User: The target is a bacterial heme oxygenase: MQTLRQQTEEEHRGAEAALPLMQSDLDQAAYVDCLRRWYGVIAAWEEQACLSAPVWLQPLLIARSRRPLLALDLAWFGVQAPQVRVTLPPLRDLPSLLGAMYVLEGSTLGGQIIARHVETALPLTPGHGDSFFRGHGSQTGPLWKEFCEMLTTHVPDDQQDNVIASAKRMFTTVSFWMQEKSVVDGS

The starting binder is this nanobody, numbered sequentially along its chain: QLQLVESGGGLVQPGGSLRLSCEASGFTFSESIMGWYRQAPGKQRELVAFILDVGTTNYADSVKGRFTISRDNAKNTVYLQMNSLRPEDTAIYYCAASIVTGMIPRTYWGKGTPVTVSS

Modelled complex:
């Protein structure tokens, strides 16, 4: 019997392969556009999660906030944080919230690989323009494990299908939102 | 097996309207997430709109307020109502379906329907 944790590895590899940031011909305009699109996801998530989360979850959300990292990166390139937001799947109950959070917390796991590639391709000095992908640094693994333990503790067996459905909706939302703006901006 | 068939494209004057349809088969449509993309000559394919199984919609900024995505699960069909068309909307429009198996989304594409907006 596979756990939700064991299924995560295939999803993260698939998400990394779908991201055009790993192209050898990545340029600064494409990278900045990717950051702007990620800001539309992360800002929408953190705004909505803050409103929907039960009190016991809010310190965990605050400690894991990545919106300021995207703002720093955009500012490094002289770009203001965009106002556009993706419209998220419903987050009205705990299973929906945790399913969406699963996708976004899981997105941190590939960040170091992306950061190293971008540092070489543009190039960037580490920590300058790539704070979002560098994320929580050495804490990425421990924070992911903490989140997975929290899921096991707080998700009853009869709610797991609702968590999975929300995760699927969030993953597809991010995939469609990020797709086709990842490589080239000719405007 | 899995098929997405677009229709409703054509030539239209600026300010006009078109309604695109995409009829789907070979999967459980009511559980799918459907989208429209477009590709202008010499440009990369770009998102236009998508609609979740639960009805939530998203739009590219360039089409907000002019285009409306909708779905009819009884007919296995997703629609794109395009109003106030501009020459910049000229493109081949592709239906997309996202099907998630084992937490891995896979996107399937139609063959596209051409839309030309010219005076």
């Amino acid at each position: 019997m596979q756990t939700l944790r064991q299924q995560t590895e295939e999803e993260h590899r698939g998400a990394e392969a779908a991201l055009p940031l790993m192209q050898s011909d990545l340029d600064q305009a494409a990278y900045v556009d990717c950051l702007r699109r990620w800001y539309g996801v992360i800002a929408a998530w953190e705004e909505q999660a803050c409103l929907s989360a039960p009190v016991w979850l809010q310190p965990l959300l605050i400690a894991r906030s990545r919106r300021p990292l995207l703002a720093l990166d955009l500012a490094w390139f002289g770009v203001q944080a965009p106002q556009v937001r993706v419209t998220l799947p419903p987050l009205r109950d705990l299973p929906s919230l945790l399913g969406a959070m699963y996708v976004l917390e899981g997105s941190t796991l590939g960040g170091q690989i992306i950061a190293r590639h971008v540092e070489t391709a543009l190039p960037l000095t580490p920590g300058h323009g790539d704070s979002f992908f560098r994320g929580h640094g050495s804490q990425t693994g421990p924070l992911w494990k903490e989140f997975c333990e929290m899921l096991t503790t707080h998700v009853p067996d009869d709610q797991q299908d609702n968590v999975i459905a929300s995760a699927k909706r969030m993953f597809t939302t991010v995939s469609f939102w990020m797709q086709e703006k990842s490589v080239v901006d000719g405007s | 097996q899995l098929q997405l068939v677009e229709s409703g494209g054509g030539l239209v004057q600026p300010g006009g309207s078109l309604r695109l349809s995409c009829e789907a088969s070979g999967f459980t449509f009511s559980e799918s997430i459907m989208g429209w993309y477009r590709q202008a000559p010499g440009k990369q394919r770009e998102l236009v709109a998508f609609i979740l199984d639960v009805g939530t919609t998203n739009y590219a900024d360039s089409v907000k307020g002019r285009f409306t995505i909708s779905r009819d699960n009884a007919k296995n069909t997703v629609y794109l109502q395009m109003n106030s068309l501009r020459p910049e909307d000229t493109a081949i429009y592709y239906c997309a379906a996202s099907i998630v198996t084992g937490m891995i989304p896979r996107t399937y594409w139609g063959k596209g329907t051409p839309v030309t907006v010219s005076s």

All structures, and all verdicts on whether binding rises, falls or holds, are computed rather than measured.

What consequence does the binder substitution M103G have for binding?

Advisor: Binding is predicted to weaken. M103, in the binder's CDR3 loop, lies against the target's E11 and K168, whereas glycine has no side chain and keeps no stable contact. The pose shifts, and binder P105 also leaves target F171, suggesting that methionine helps seat the loop. M103 stays.

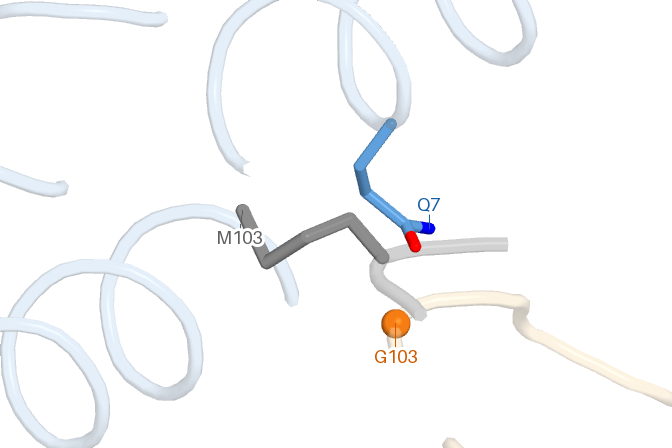
M103G near target Q7, with the old side chain gray, the new residue orange and the target's residues blue. The close-ups each come from a single predicted structure, whose polar contacts are dashed; the text follows the consensus of the predictions, so the two can differ.

User: Does D53W favour or disfavour binding?

Advisor: It strongly disfavours predicted binding. D53, in CDR2, forms a salt bridge with target R169, and with tryptophan there the binder cannot be placed reliably. Trading a small negative group for a bulky neutral ring probably breaks an important charge pair.

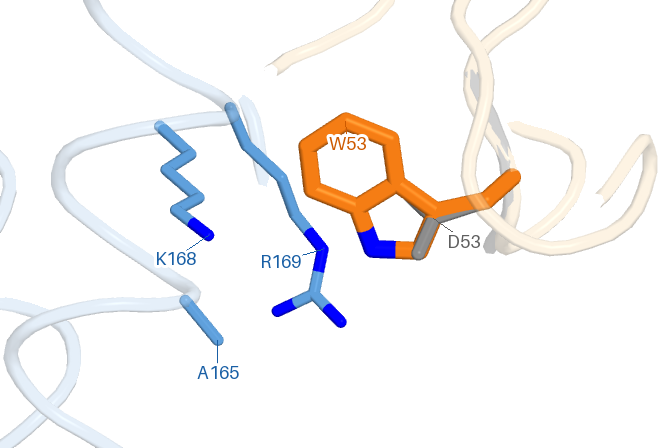
D53W with target A165, K168 and R169.

User: Is the F50Y variant predicted to bind more strongly?

Advisor: No, it is predicted to bind far more weakly. The binder's F50, in CDR2, rests on target T173 and F176, while the tyrosine variant has no dependable pose. Tyrosine adds only a hydroxyl, so this spot may lack room for it or a partner to hydrogen-bond with.

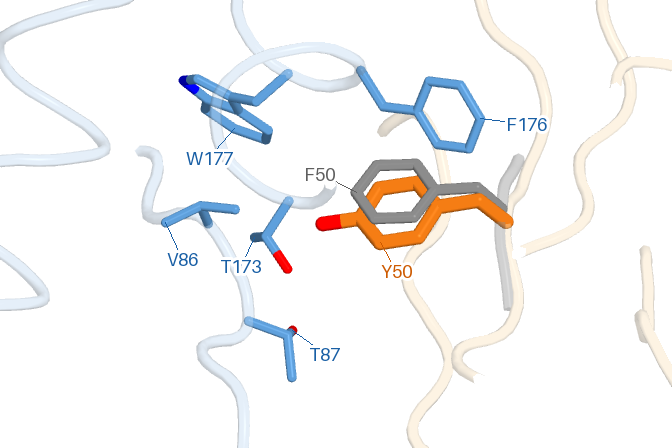
F50Y among target T173, F176 and W177.

User: What does F50T do to binding?

Advisor: Predicted binding becomes much weaker, and no convincing complex emerges. Threonine is short and partly polar, so it probably cannot cover target T173 and F176 as the phenyl ring does.

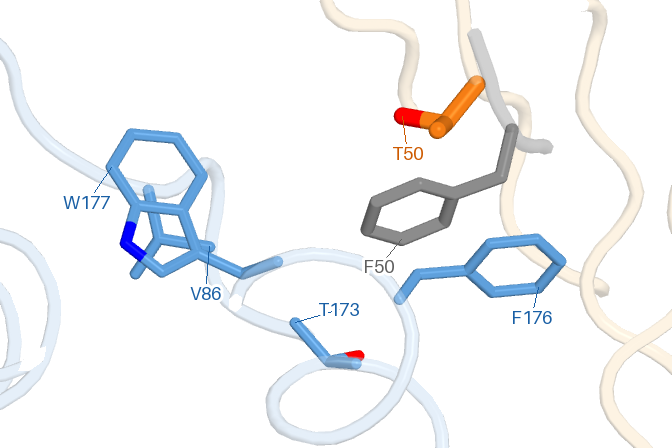
F50T with target V86, T173 and F176.

User: Comment on whether F50K favours or disfavours binding.

Advisor: It heavily disfavours binding in the model, leaving the binder's placement uncertain. Lysine has length, but its charged tip would likely be costly to bury where phenylalanine meets target T173 and F176.

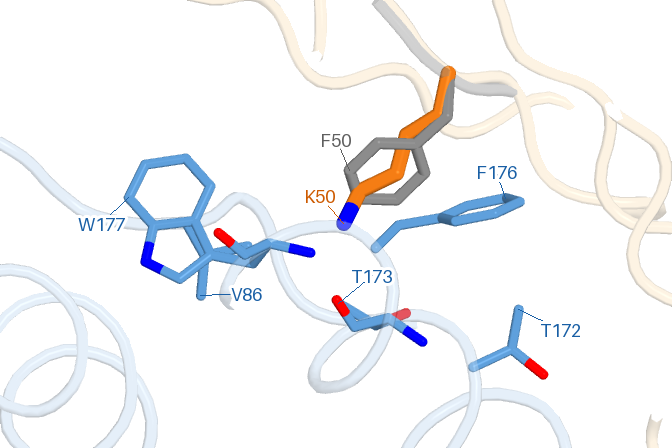
F50K beside target T172, T173 and F176.

User: Is N58G expected to strengthen binding?

Advisor: No, it is expected to weaken it greatly. N58, in CDR2, lies against target T87 and hydrogen-bonds to its backbone. The glycine variant finds no trustworthy pose, plausibly because it lacks the amide that fastens the binder to this target loop.

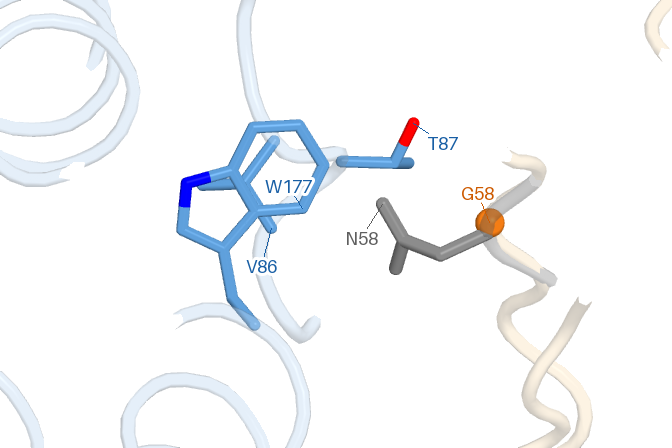
N58G near target V86, T87 and W177.

User: What consequence does F50L have?

Advisor: Essentially none; predicted binding is about the same. Leucine keeps the contact with target F176 and meets T172 instead of T173. The pose shifts: binder I33 and L52 reach target R169, and binder L47 reaches F176. In exchange, binder I33 and S98 leave F176, and M103 leaves target E11. A sizeable, wholly nonpolar side chain seems sufficient here, even without a ring. With no clear gain, F50 stays.

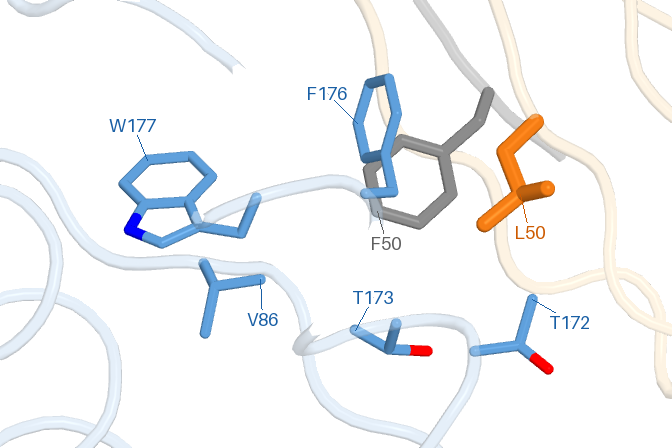
F50L among target T172, T173 and F176.

User: Does F50V help or hinder binding?

Advisor: It severely hinders predicted binding, and no reliable arrangement replaces the one with F50 on target T173 and F176. Valine is nonpolar like leucine but shorter and branched nearer the backbone, so reach and shape apparently matter too.

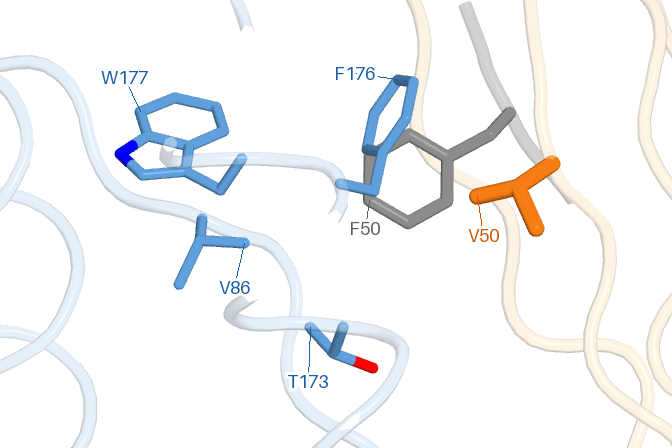
F50V near target T173, F176 and W177.

User: Is the S98R variant predicted to bind more tightly?

Advisor: No, its computed binding is far weaker. The small S98, in CDR3, sits against target F176, and the arginine variant cannot be positioned with confidence. A long, charged side chain may simply not fit beside that ring.

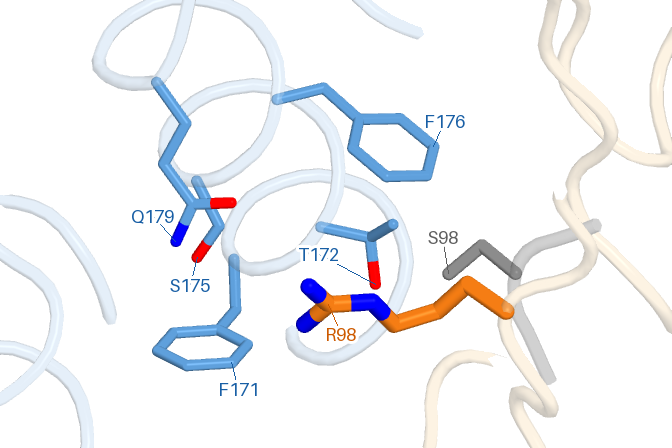
S98R with target T172, S175 and F176.

User: What effect does N58R have on binding?

Advisor: Predicted binding drops sharply. Where asparagine holds the backbone of target T87, arginine leaves the complex without a credible structure. Arginine can donate hydrogen bonds, but is probably too long to make this one. Together with the glycine step, this points to a need for a polar group at just asparagine's reach.

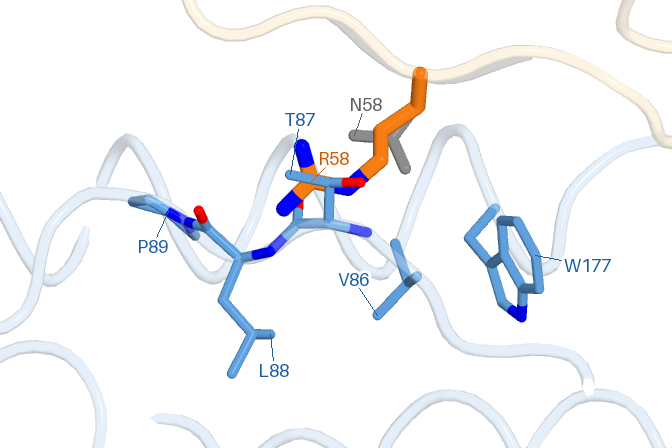
N58R with target T87, L88 and P89.

User: Does V54N favour or disfavour binding?

Advisor: It disfavours modelled binding. V54, in CDR2, nestles against target P90 and R169, which asparagine only grazes, and binder M103 also loses target E11. The proline ring and the arginine's hydrocarbon stem probably suit a nonpolar neighbour better than an amide. The starting sequence remains the best design so far.

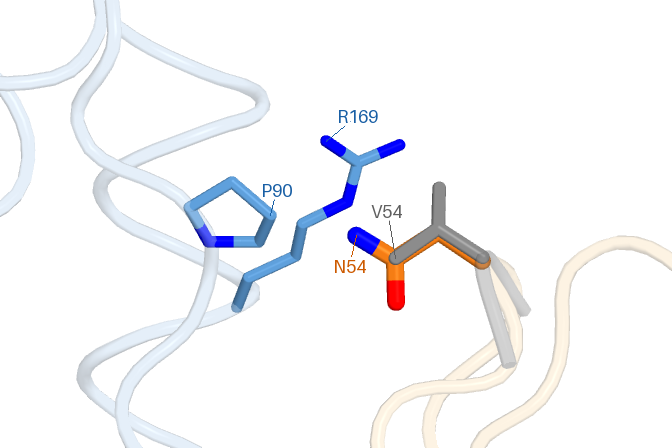
V54N beside target P90 and R169.

User: Is the S98G variant predicted to bind more strongly?

Advisor: Yes, its predicted binding is stronger. Serine presses on target F176, whereas glycine only brushes T172 and F176, and the binder's framework residue W109 gains a contact with target V183. Since arginine does so poorly here, the position may be crowded, and removing the side chain could let the binder settle more comfortably. S98G is carried forward as the best design so far.

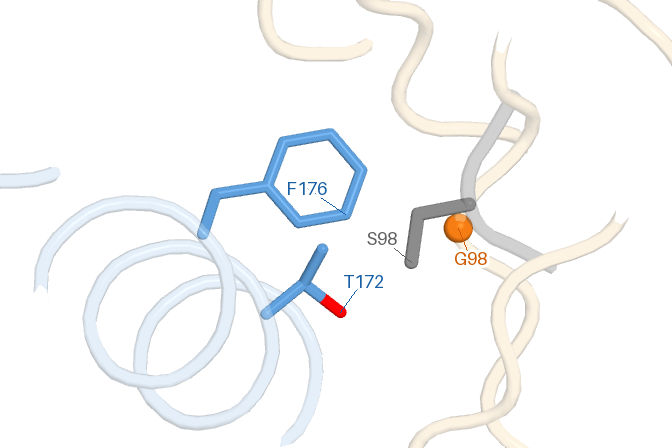
S98G beside target T172 and F176.

User: What consequence does adding D53N to that design have?

Advisor: Computed binding becomes far weaker. Aspartate both leans on target R169 and forms a salt bridge with it, while the asparagine variant has no well-defined placement. The two side chains are nearly the same size and shape, so this step suggests that the negative charge itself matters.

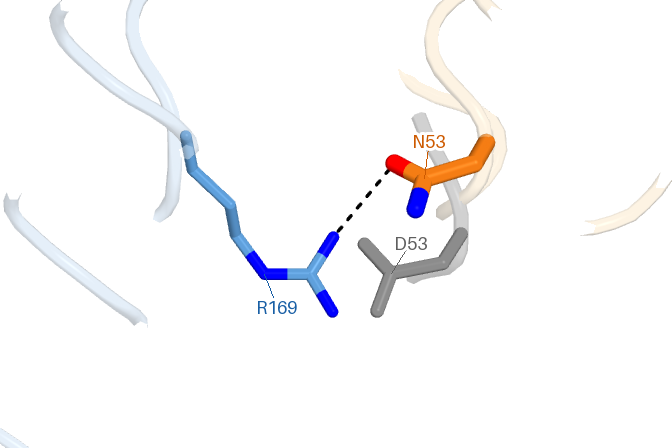
D53N next to target R169.

User: Comment on whether D53K helps or hinders binding.

Advisor: It greatly hinders predicted binding, and the model cannot settle on a complex. Lysine puts a positive charge where aspartate pairs with target R169, probably turning attraction into repulsion. None of the three replacements supplies a negative charge, and D53 stays.

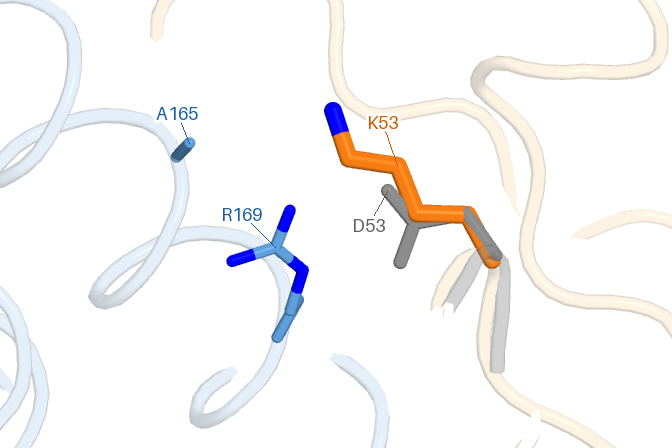
D53K with target A165 and R169.

User: Is the T107Y variant expected to bind more strongly?

Advisor: No, it is expected to bind more weakly. T107, in CDR3, hardly reaches target F176. Tyrosine lies against both S175 and F176 and hydrogen-bonds to S175. Elsewhere, binder D61 gains target V84, while binder M103 loses target A167. These contacts do not readily explain the decline, and they show that a fuller-looking interface need not be a better one. T107 stays.

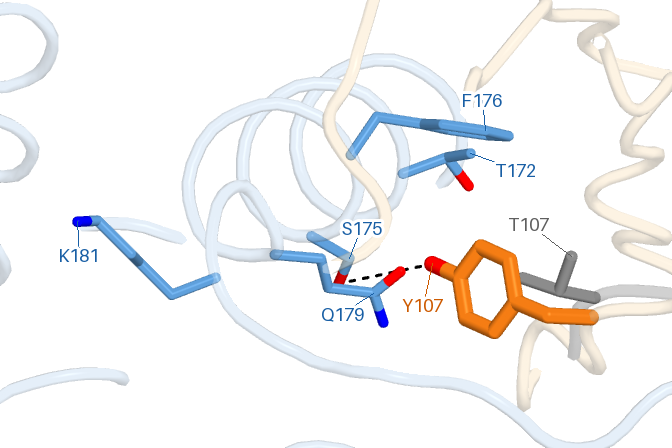
T107Y among target S175, F176 and Q179.

User: What does I33T do to binding?

Advisor: Predicted binding becomes much stronger. In the best design so far, I33, in CDR1, rests on target T172. Threonine keeps that contact, adds a hydrogen bond to T172 and also meets target F176. The backbone of binder L47 gains a hydrogen bond to target Q179, although binder M103 and W109 lose target A167 and V183, respectively. Threonine is branched like isoleucine but smaller, and its hydroxyl probably gives the target's threonine a polar partner that isoleucine cannot offer. The best design so far is now I33T+S98G.

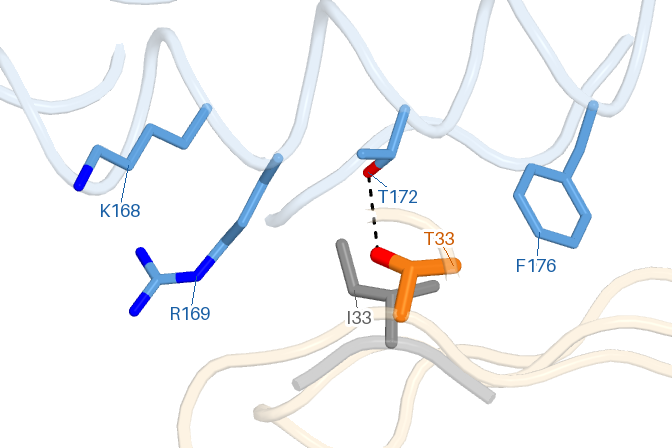
I33T with target R169, T172 and F176.

User: Does A96L favour or disfavour binding on that background?

Advisor: It does neither, according to the prediction. A96, in CDR3, touches target F176, and so does leucine. Binder Y37 picks up target Q179, binder T107 hydrogen-bonds to target S175, and binder L47 trades target F176 for W177. The larger nonpolar side chain seems to be accommodated without a net benefit, so A96 stays.

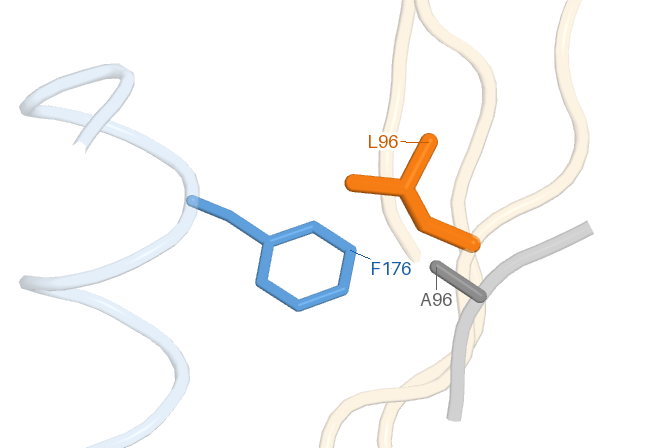
A96L beside target F176.

User: Is the T107N variant predicted to bind more tightly?

Advisor: No, its predicted binding is comparable. Threonine here only skims target S175, F176, V183 and V184. Asparagine lies against F176 and S182 and hydrogen-bonds to S175 and the backbone of target E180, while its own backbone bonds to S182. Binder M103 also reaches target Q7. The new hydrogen bonds may do little more than replace those these groups would make with water. The substitution is not carried forward.

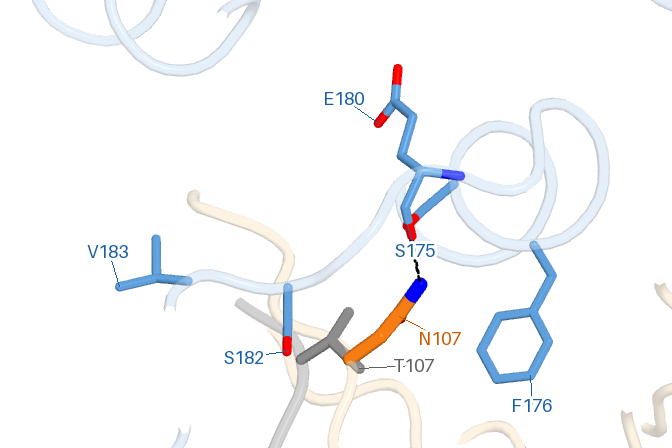
T107N among target S175, F176, E180 and S182.

User: Which design is best overall, and what does this target want from a binder?

Advisor: The best is I33T+S98G, predicted to bind far more strongly than the starting nanobody: QLQLVESGGGLVQPGGSLRLSCEASGFTFSESTMGWYRQAPGKQRELVAFILDVGTTNYADSVKGRFTISRDNAKNTVYLQMNSLRPEDTAIYYCAAGIVTGMIPRTYWGKGTPVTVSS

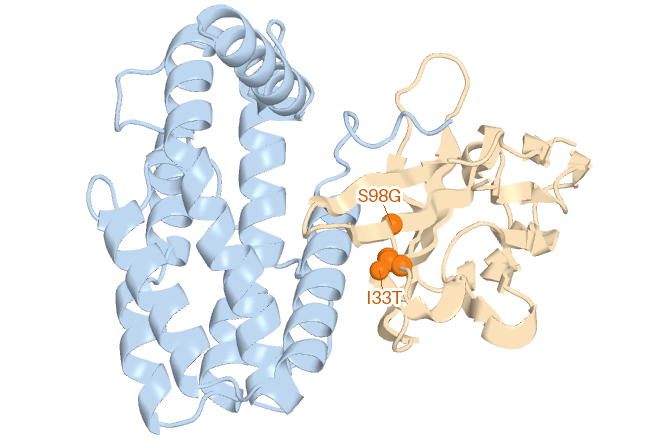
The whole final complex, with the target pale blue, the binder pale orange and the I33T+S98G positions as orange spheres.

Its confidently modelled interface centres on the target's helical stretch from K168 to F176, with loops on either side. Binder T33, Y37, L47, F50 and A96 gather around target F176, and Y37 also hydrogen-bonds to that residue's backbone. The predictions favour a sizeable nonpolar side chain at binder position 50, either phenylalanine or leucine, along with threonine at 33 to hydrogen-bond with target T172 and glycine at 98, probably to leave room.

Elsewhere in CDR2, they favour a negative charge at 53 facing target R169, nonpolar valine at 54 against target P90, and asparagine at 58 to hold the backbone of target T87. In CDR3, they prefer methionine to glycine at 103, where it joins binder V100 and P105 in covering target F171.

The predictions argue most strongly against losing the charge at 53, putting a short, hydroxyl-bearing or charged residue at 50, using glycine or arginine at 58, and placing arginine at 98. Asparagine at 54 and tyrosine at 107 carry smaller penalties. Leucine at 96 and asparagine at 107 are tolerated, but their added contacts bring no clear predicted gain.